# Designing a nanobody against a HigA antitoxin

Target, a HigA family addiction module antitoxin from Actinomycetes (possibly one domain of it): MSDFAPIHPEEILATEFLAPLGINPYKLAQATHLDQTRIGQIIKGQRAVTATTALRLSRALGTSEMFWVNLQSRYDTEVAKESEHADLDSITPLVCAADEVAPTVKVSTKVARKPNLLRHK

Starting nanobody: QVQLQESGGGLVQAGSSLRLACAATGSSLRTRVSGWYRQAPGKQRGMVAIILGEGFIAYADSVKGRFTISRDNAKNTVYLQMNSLKPEDTATYYCHASYRDRGRPHRDFDHYWGQGTQVTVSS

Predicted complex (target, then binder):
Amino acid sequence: MSDFAPIHPEEILATEFLAPLGINPYKLAQATHLDQTRIGQIIKGQRAVTATTALRLSRALGTSEMFWVNLQSRYDTEVAKESEHADLDSITPLVCAADEVAPTVKVSTKVARKPNLLRHK
Amino acid sequence: QVQLQESGGGLVQAGSSLRLACAATGSSLRTRVSGWYRQAPGKQRGMVAIILGEGFIAYADSVKGRFTISRDNAKNTVYLQMNSLKPEDTATYYCHASYRDRGRPHRDFDHYWGQGTQVTVSS
Repeated sequence: MSDFAPIHPEEILATEFLAPLGINPYKLAQATHLDQTRIGQIIKGQRAVTATTALRLSRALGTSEMFWVNLQSRYDTEVAKESEHADLDSITPLVCAADEVAPTVKVSTKVARKPNLLRHK
Repeated sequence: QVQLQESGGGLVQAGSSLRLACAATGSSLRTRVSGWYRQAPGKQRGMVAIILGEGFIAYADSVKGRFTISRDNAKNTVYLQMNSLKPEDTATYYCHASYRDRGRPHRDFDHYWGQGTQVTVSS
């Protein structure tokens, strides 16, 4: 487990852009062409950063076009990994990874192996 | 209490390079040095470069391609490599850190600033 909780994109907005640069929510709403209610919800962490909002933040704040959407995606992924850890670990790949040599003996085995869900337990 | 110490500033000629460092001391492991800001006389403070966990980085348009921010987590230190320096890069450079208690709301951070290090670029 990481020593740090996942960082919410709205947290980065507040701590690295709004506070240090003296940008108030009204000014941000005007620069992004979003209403103040939407901006307030984002700043409070009550609303996720959608692709449309992310593009507007990128333009207003001078970040790369994908910066905010990638932050949101990373946050959502880390939260999902934490909440679904056991189920995710139980998933068996359907594809033999490119880093493995496929077994050559599978042709002669008719149904000796069963799916994981039908194991002898 | 977090203390931020900047170093590496100085007087250089245009086209030269400098490397700034910002070390955090007296803090728990939860303090995140997040980047560099600068302020020239008579101007507002502006963002220079921000580095977040997992390699997310933002640069001001005026420094893209010339400046590189990096972090050494073992030393809790953030660096700013400044190449191809121009007279308009002349400013006091400040590093910034935030502290986050796990039990606090998303917007409830303490902010810390260094004392600043002067960078002067002569033509």

The site centres on a helical stretch of the target, where acidic E11 and E16 lie beside T15 and nonpolar F17, A19, P20 and L21. Nearby are the target's N-terminal loop and a helix bearing F67, L71 and R74.

All structures and outcomes here are computed, not measured. Numbering runs sequentially along each chain rather than following an antibody scheme. Target residues are marked as such, and the rest belong to the binder. Each mutant is built on and compared with the current lead, the best design so far.

## The CDR loops around the central helix

Q: What does H111I do in CDR3?

A: Predicted binding is essentially unchanged, so the starting design remains the current lead. H111 rests against target T15 and A19, whereas isoleucine finds no lasting partner. Shifts elsewhere may balance out: S34 loses its hydrogen bond to target E16, but S98 gains one to target T15.

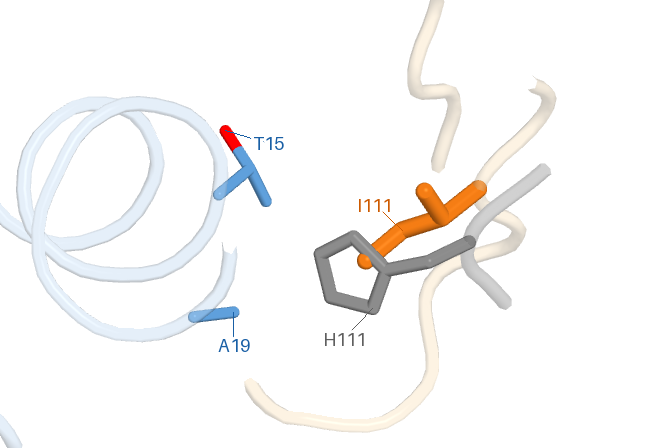
H111I beside target T15 and A19, with the old side chain gray, the new one orange and target residues blue. Here and below, any dashes link polar atoms that lie close in one sampled model; the text follows the consensus of the predictions, so the two can differ.

Q: How does V33A+S34A+F56I, spanning CDR1 and CDR2, fare?

A: It comes out ahead in the prediction and becomes the current lead. A33 meets target E16, where valine had no steady contact, while A34 gives up serine's hydrogen bond to that glutamate. I56 keeps phenylalanine's contacts with target L71 and R74 and trades target N70 for nonpolar F67. That may suit an aliphatic side chain, but no single edit can take the credit.

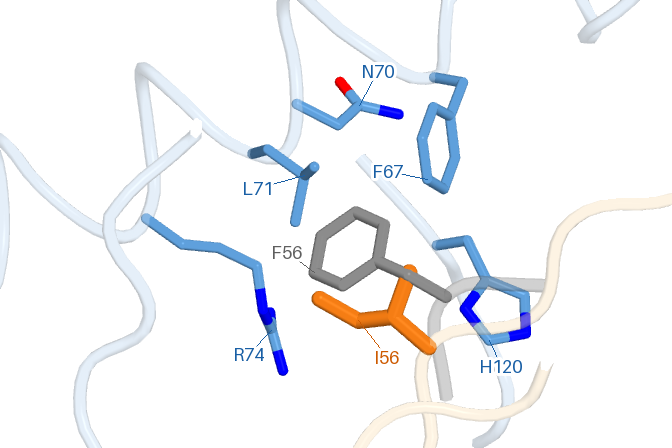
F56I with target F67, N70, L71, R74 and H120.

Q: What follows from R32I in CDR1?

A: The edit is expected to help and is carried forward. A salt bridge to target E11 gives way to nonpolar contact with target I7, and R100 gains hydrogen bonds to the backbone of target A5 and P6. Since R100 also pairs with target E11, the arginine at 32 may be dispensable.

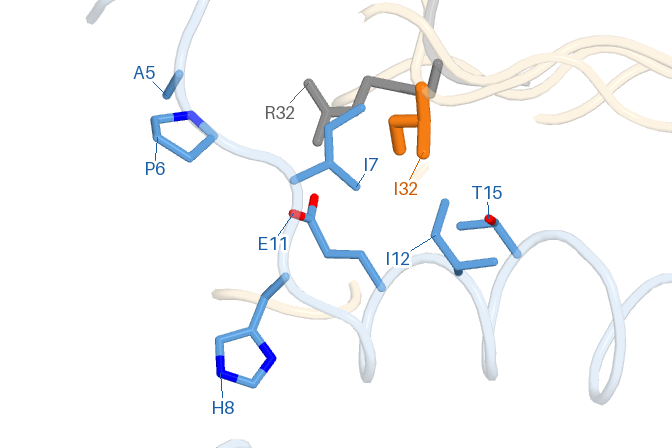
R32I with target A5, P6, I7, H8, E11, I12 and T15.

Q: What happens with G53V+S98R+H111W, in CDR2 and CDR3?

A: Predicted binding is greatly reduced, and the mutant is dropped. V53 reaches target F4 and I7, where glycine only grazed the latter. R98 gains a salt bridge to target E11 but loses serine's hydrogen bond to target E16, and W111 makes less contact with target A19 than histidine did. R100 also loses its backbone hydrogen bonds. The larger side chains may crowd the interface, though their effects cannot be separated.

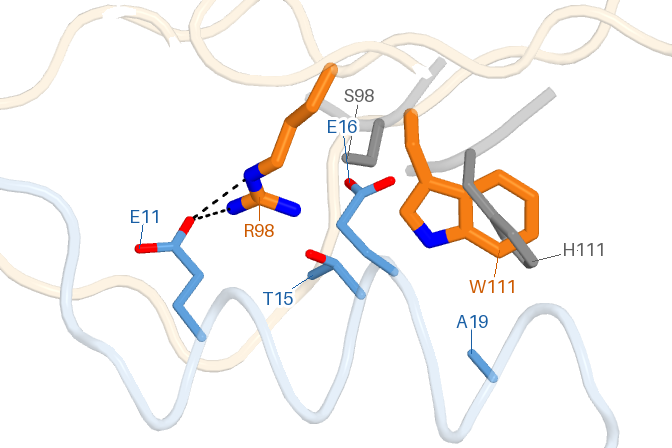
S98R and H111W with target E11, T15, E16 and A19.

## CDR3 and the target's N-terminal loop

Q: How does R100I affect the complex?

A: It is predicted to destabilize it and is not kept. Arginine pairs with target E11 and donates hydrogen bonds to the backbone of target A5 and P6. Isoleucine can do neither and only brushes the glutamate. A salt bridge gained between E54 and target R74 apparently does not compensate.

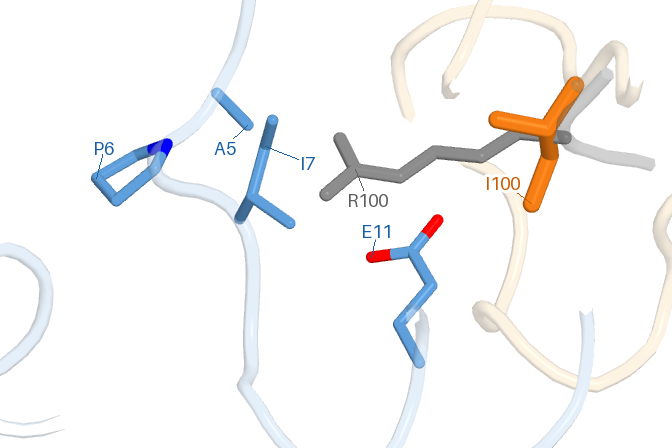
R100I with target A5, P6, I7 and E11.

Q: What about D101G, next door?

A: This is predicted to be harmless but no improvement, so D101 stays. Neither residue makes lasting contact with the target, which may explain why removing the charge matters little.

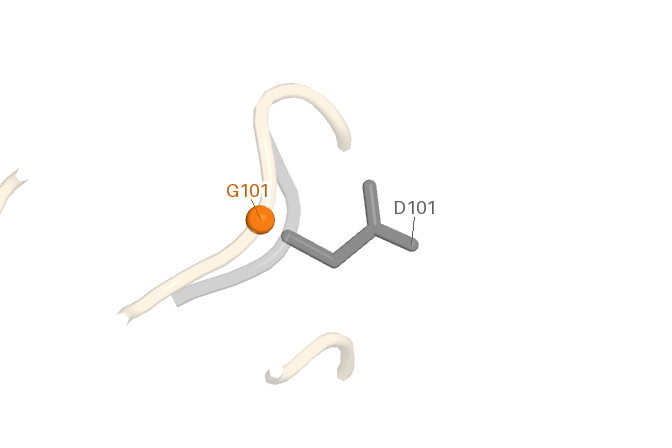
D101G, with no target residue close enough to draw.

Q: How does R100T compare with the current lead?

A: It comes out behind in the prediction, and arginine stays. Threonine is polar but probably too short to replace arginine's bonds to target E11 and the loop backbone. It finds no steady partner, and I56 also loses contact with target L71.

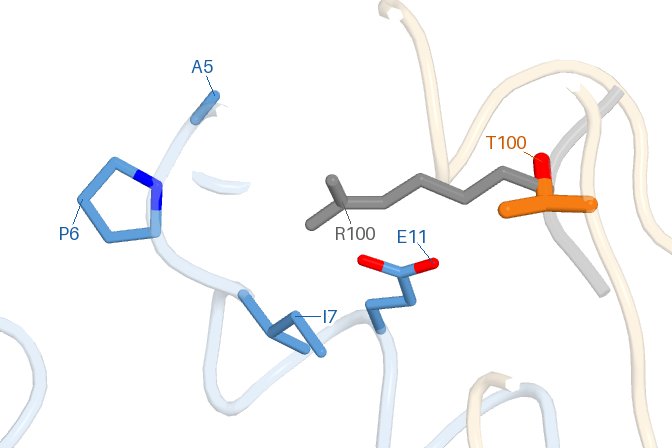
R100T with target A5, P6, I7 and E11.

## The CDR2 face and the CDR3 loop

Q: What does T31I+I50Y+H106E, with an edit in each CDR, do?

A: It is expected to hurt severely and is discarded. In the current lead, I50 sits against target E16 and F17, T31 skims target I7, and H106 has no steady partner. The mutant cannot be placed reliably on the target, so its contacts offer no explanation. Tyrosine may be too bulky at 50, but the other edits could also be responsible.

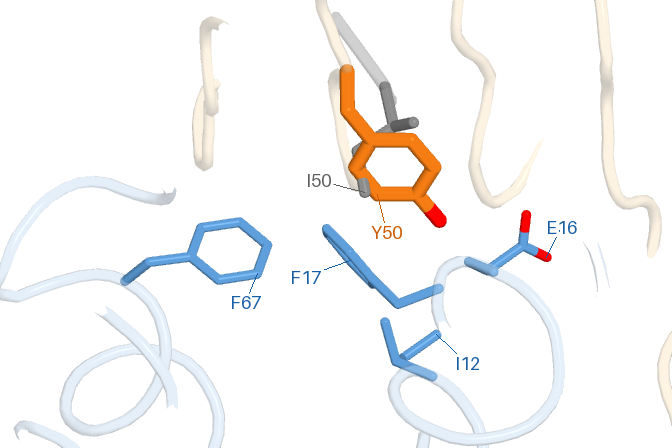
I50Y with target I12, E16, F17 and F67.

Q: What is the effect of R102P in CDR3?

A: Predicted binding is reduced, so R102 remains. Arginine has no lasting target contact, while proline touches target F4 and R107 gains a salt bridge to target E10. These gains do not explain the result. Proline's rigid backbone may alter the loop's shape.

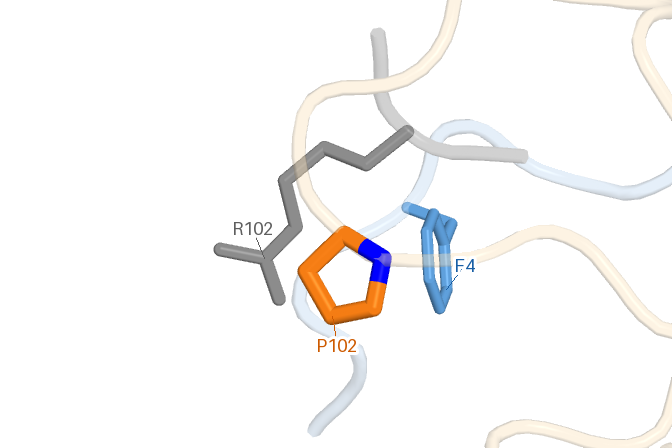
R102P near target F4, with the old binder overlaid on the new pose.

Q: How does I50K in CDR2 fare?

A: It is predicted to be harmful and is set aside. Lysine forms a salt bridge with target E16 but gives up isoleucine's contact with target F17. Y37 and H96 also lose hydrogen bonds to that glutamate. The new charge may be displacing partners from a carboxylate that is already well satisfied.

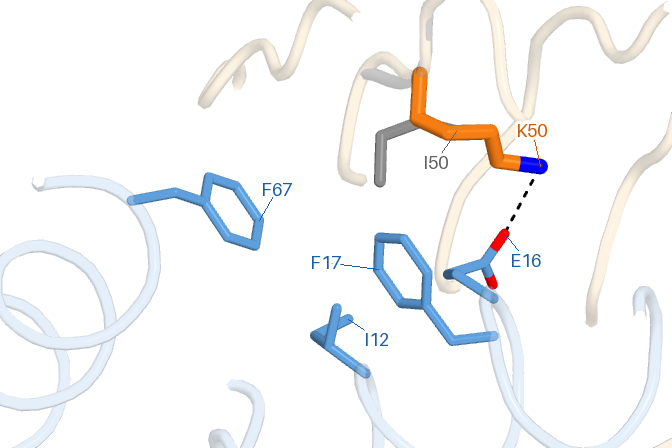
I50K with target I12, E16, F17 and F67.

Q: What does I56V do in the same loop?

A: Predicted binding stays about level, and I56 is retained. The shorter valine keeps contact with target R74 but lets go of target L71, while R107 gains a salt bridge to target E10. The position seems to tolerate a little less bulk.

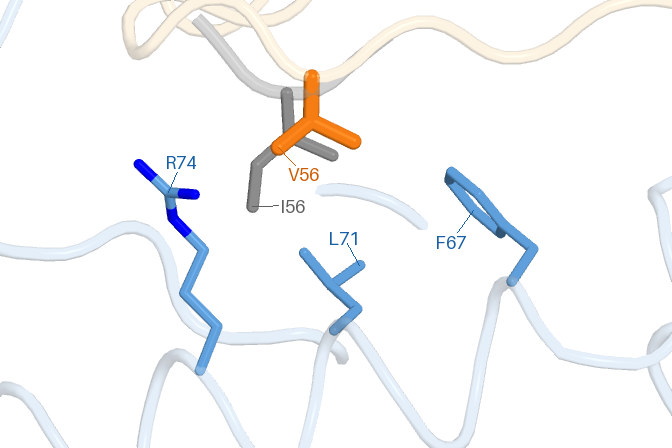
I56V with target F67, L71 and R74.

Q: What happens with R100K in CDR3?

A: The edit is expected to hurt, and the current lead stands. Lysine lies against target F4, making neither the salt bridge to target E11 nor the backbone hydrogen bonds. Positive charge alone seems insufficient, perhaps because arginine's flat guanidinium group can donate hydrogen bonds over a wider span.

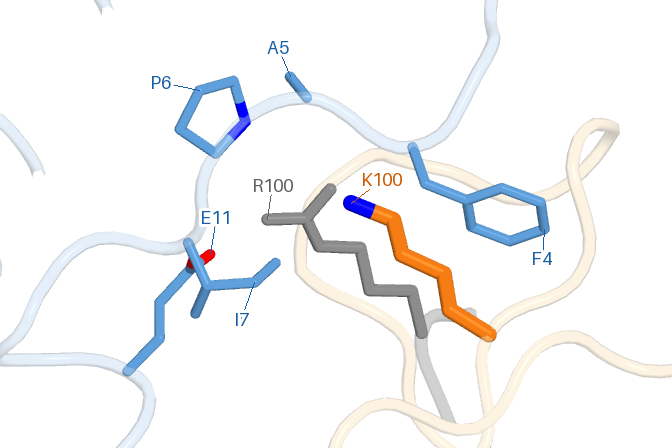
R100K with target F4, A5, P6, I7 and E11.

Q: Where does the CDR3 mutant S98N+R100L+R102L land?

A: It falls far behind in the prediction and is not kept. N98 only grazes target T15 and E16, losing serine's hydrogen bond. L100 loses arginine's contacts, and position 102 still has no steady partner. Y37 also loses a hydrogen bond to target E16. Weaker bonding to both central glutamates is a plausible cause, though no edit is isolated.

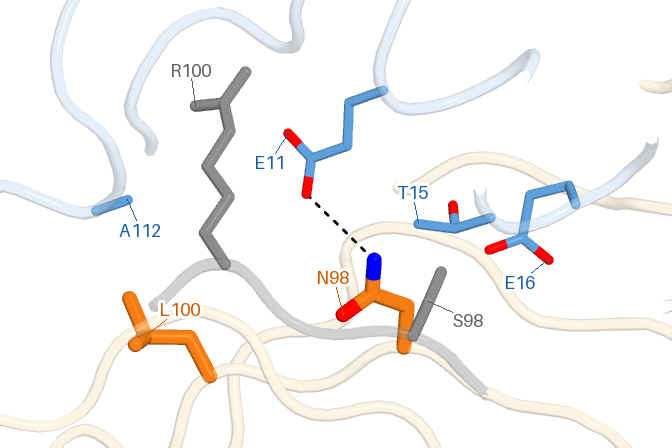
R100L and S98N with target E11, T15, E16 and A112, with the old binder overlaid on the new pose.

Q: How about S98T+R100T+F109G, also in CDR3?

A: The set is predicted to destabilize the complex and is dropped. T98 preserves serine's contacts with target T15 and E16, but T100 has no steady partner, and glycine removes the ring that covered target A14, T15 and A19. Y37 and I50 also lose contacts with target E16. R100T is unfavorable alone, so the cost of the other edits is uncertain.

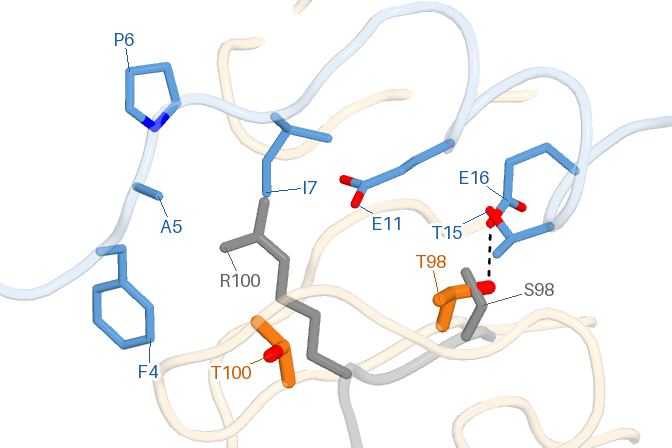
R100T and S98T with target F4, A5, P6, I7, E11, T15 and E16.

## The flanks near target F67 and A19

Q: What does A58D do in CDR2?

A: Predicted binding is improved, making this mutant the current lead. Aspartate keeps alanine's contact with target F67 and adds hydrogen bonds to the backbone and side chain of target S64. A short carboxylate suits such amide and hydroxyl donors, which probably explains the gain. Nearby packing shifts too: M47 meets target T63, and I50 trades target E16 for F67.

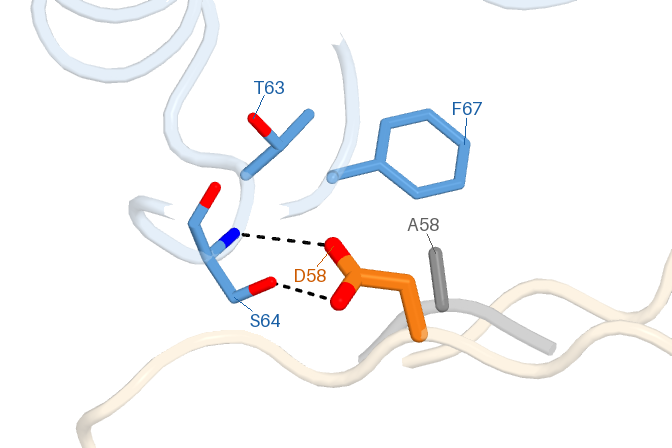
A58D with target T63, S64 and F67.

Q: What is the effect of H111K in CDR3?

A: It is predicted to be very harmful, so histidine stays. Its ring lies against target A19 and P20, whereas lysine only skims target T15 and A19. I32 also loses contact with target E11 and T15. Isoleucine was tolerated here in the starting design, so lysine's charge or length may matter more than the lost packing.

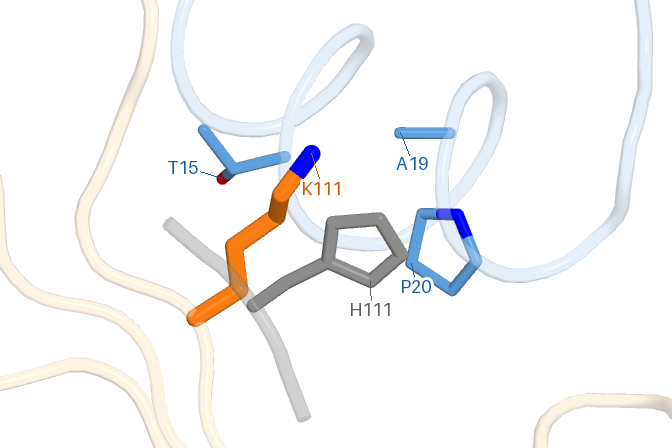
H111K with target T15, A19 and P20.

## The whole interface

The best design carries R32I+V33A+S34A+F56I+A58D. Its predicted binding is greatly improved over the start, and its interface is modelled with confidence.

Final sequence: QVQLQESGGGLVQAGSSLRLACAATGSSLRTIAAGWYRQAPGKQRGMVAIILGEGIIDYADSVKGRFTISRDNAKNTVYLQMNSLKPEDTATYYCHASYRDRGRPHRDFDHYWGQGTQVTVSS

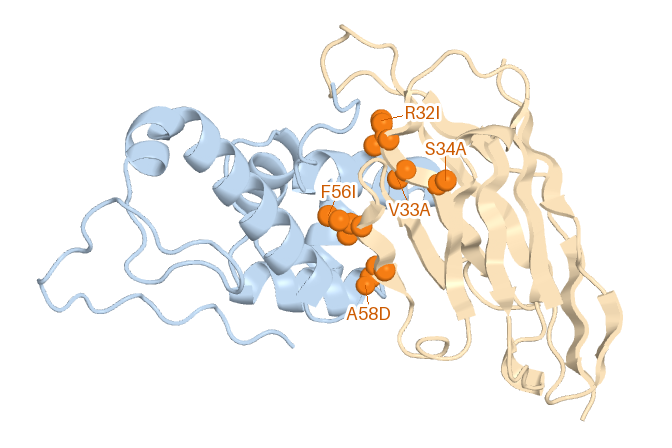
The final complex, with the target pale blue, the binder pale orange and side chains that differ from the start as orange spheres.

At the centre, the predictions favor hydrogen-bond donors around target E16, supplied by Y37, H96 and a small hydroxyl side chain at 98. They favor arginine at 100, paired with target E11, over isoleucine, threonine or lysine. On the flank, aspartate at 58 bonds to target S64, while E54 pairs with target R74.

Around these polar contacts, the predictions favor nonpolar packing: isoleucine at 32 and 50, and isoleucine or valine at 56. The rings of F109, H111 and W113 cover the target helix from A14 to L21, although the need for F109 and W113 is not tested individually.

The predictions argue against replacing R100, putting lysine at 50 or 111, or putting proline at 102. Bulky residues at 50, 53 and 98 are also suspect, on the weaker evidence of combined edits. A new salt bridge appears to be a poor trade when it costs the hydrogen bonds around target E16.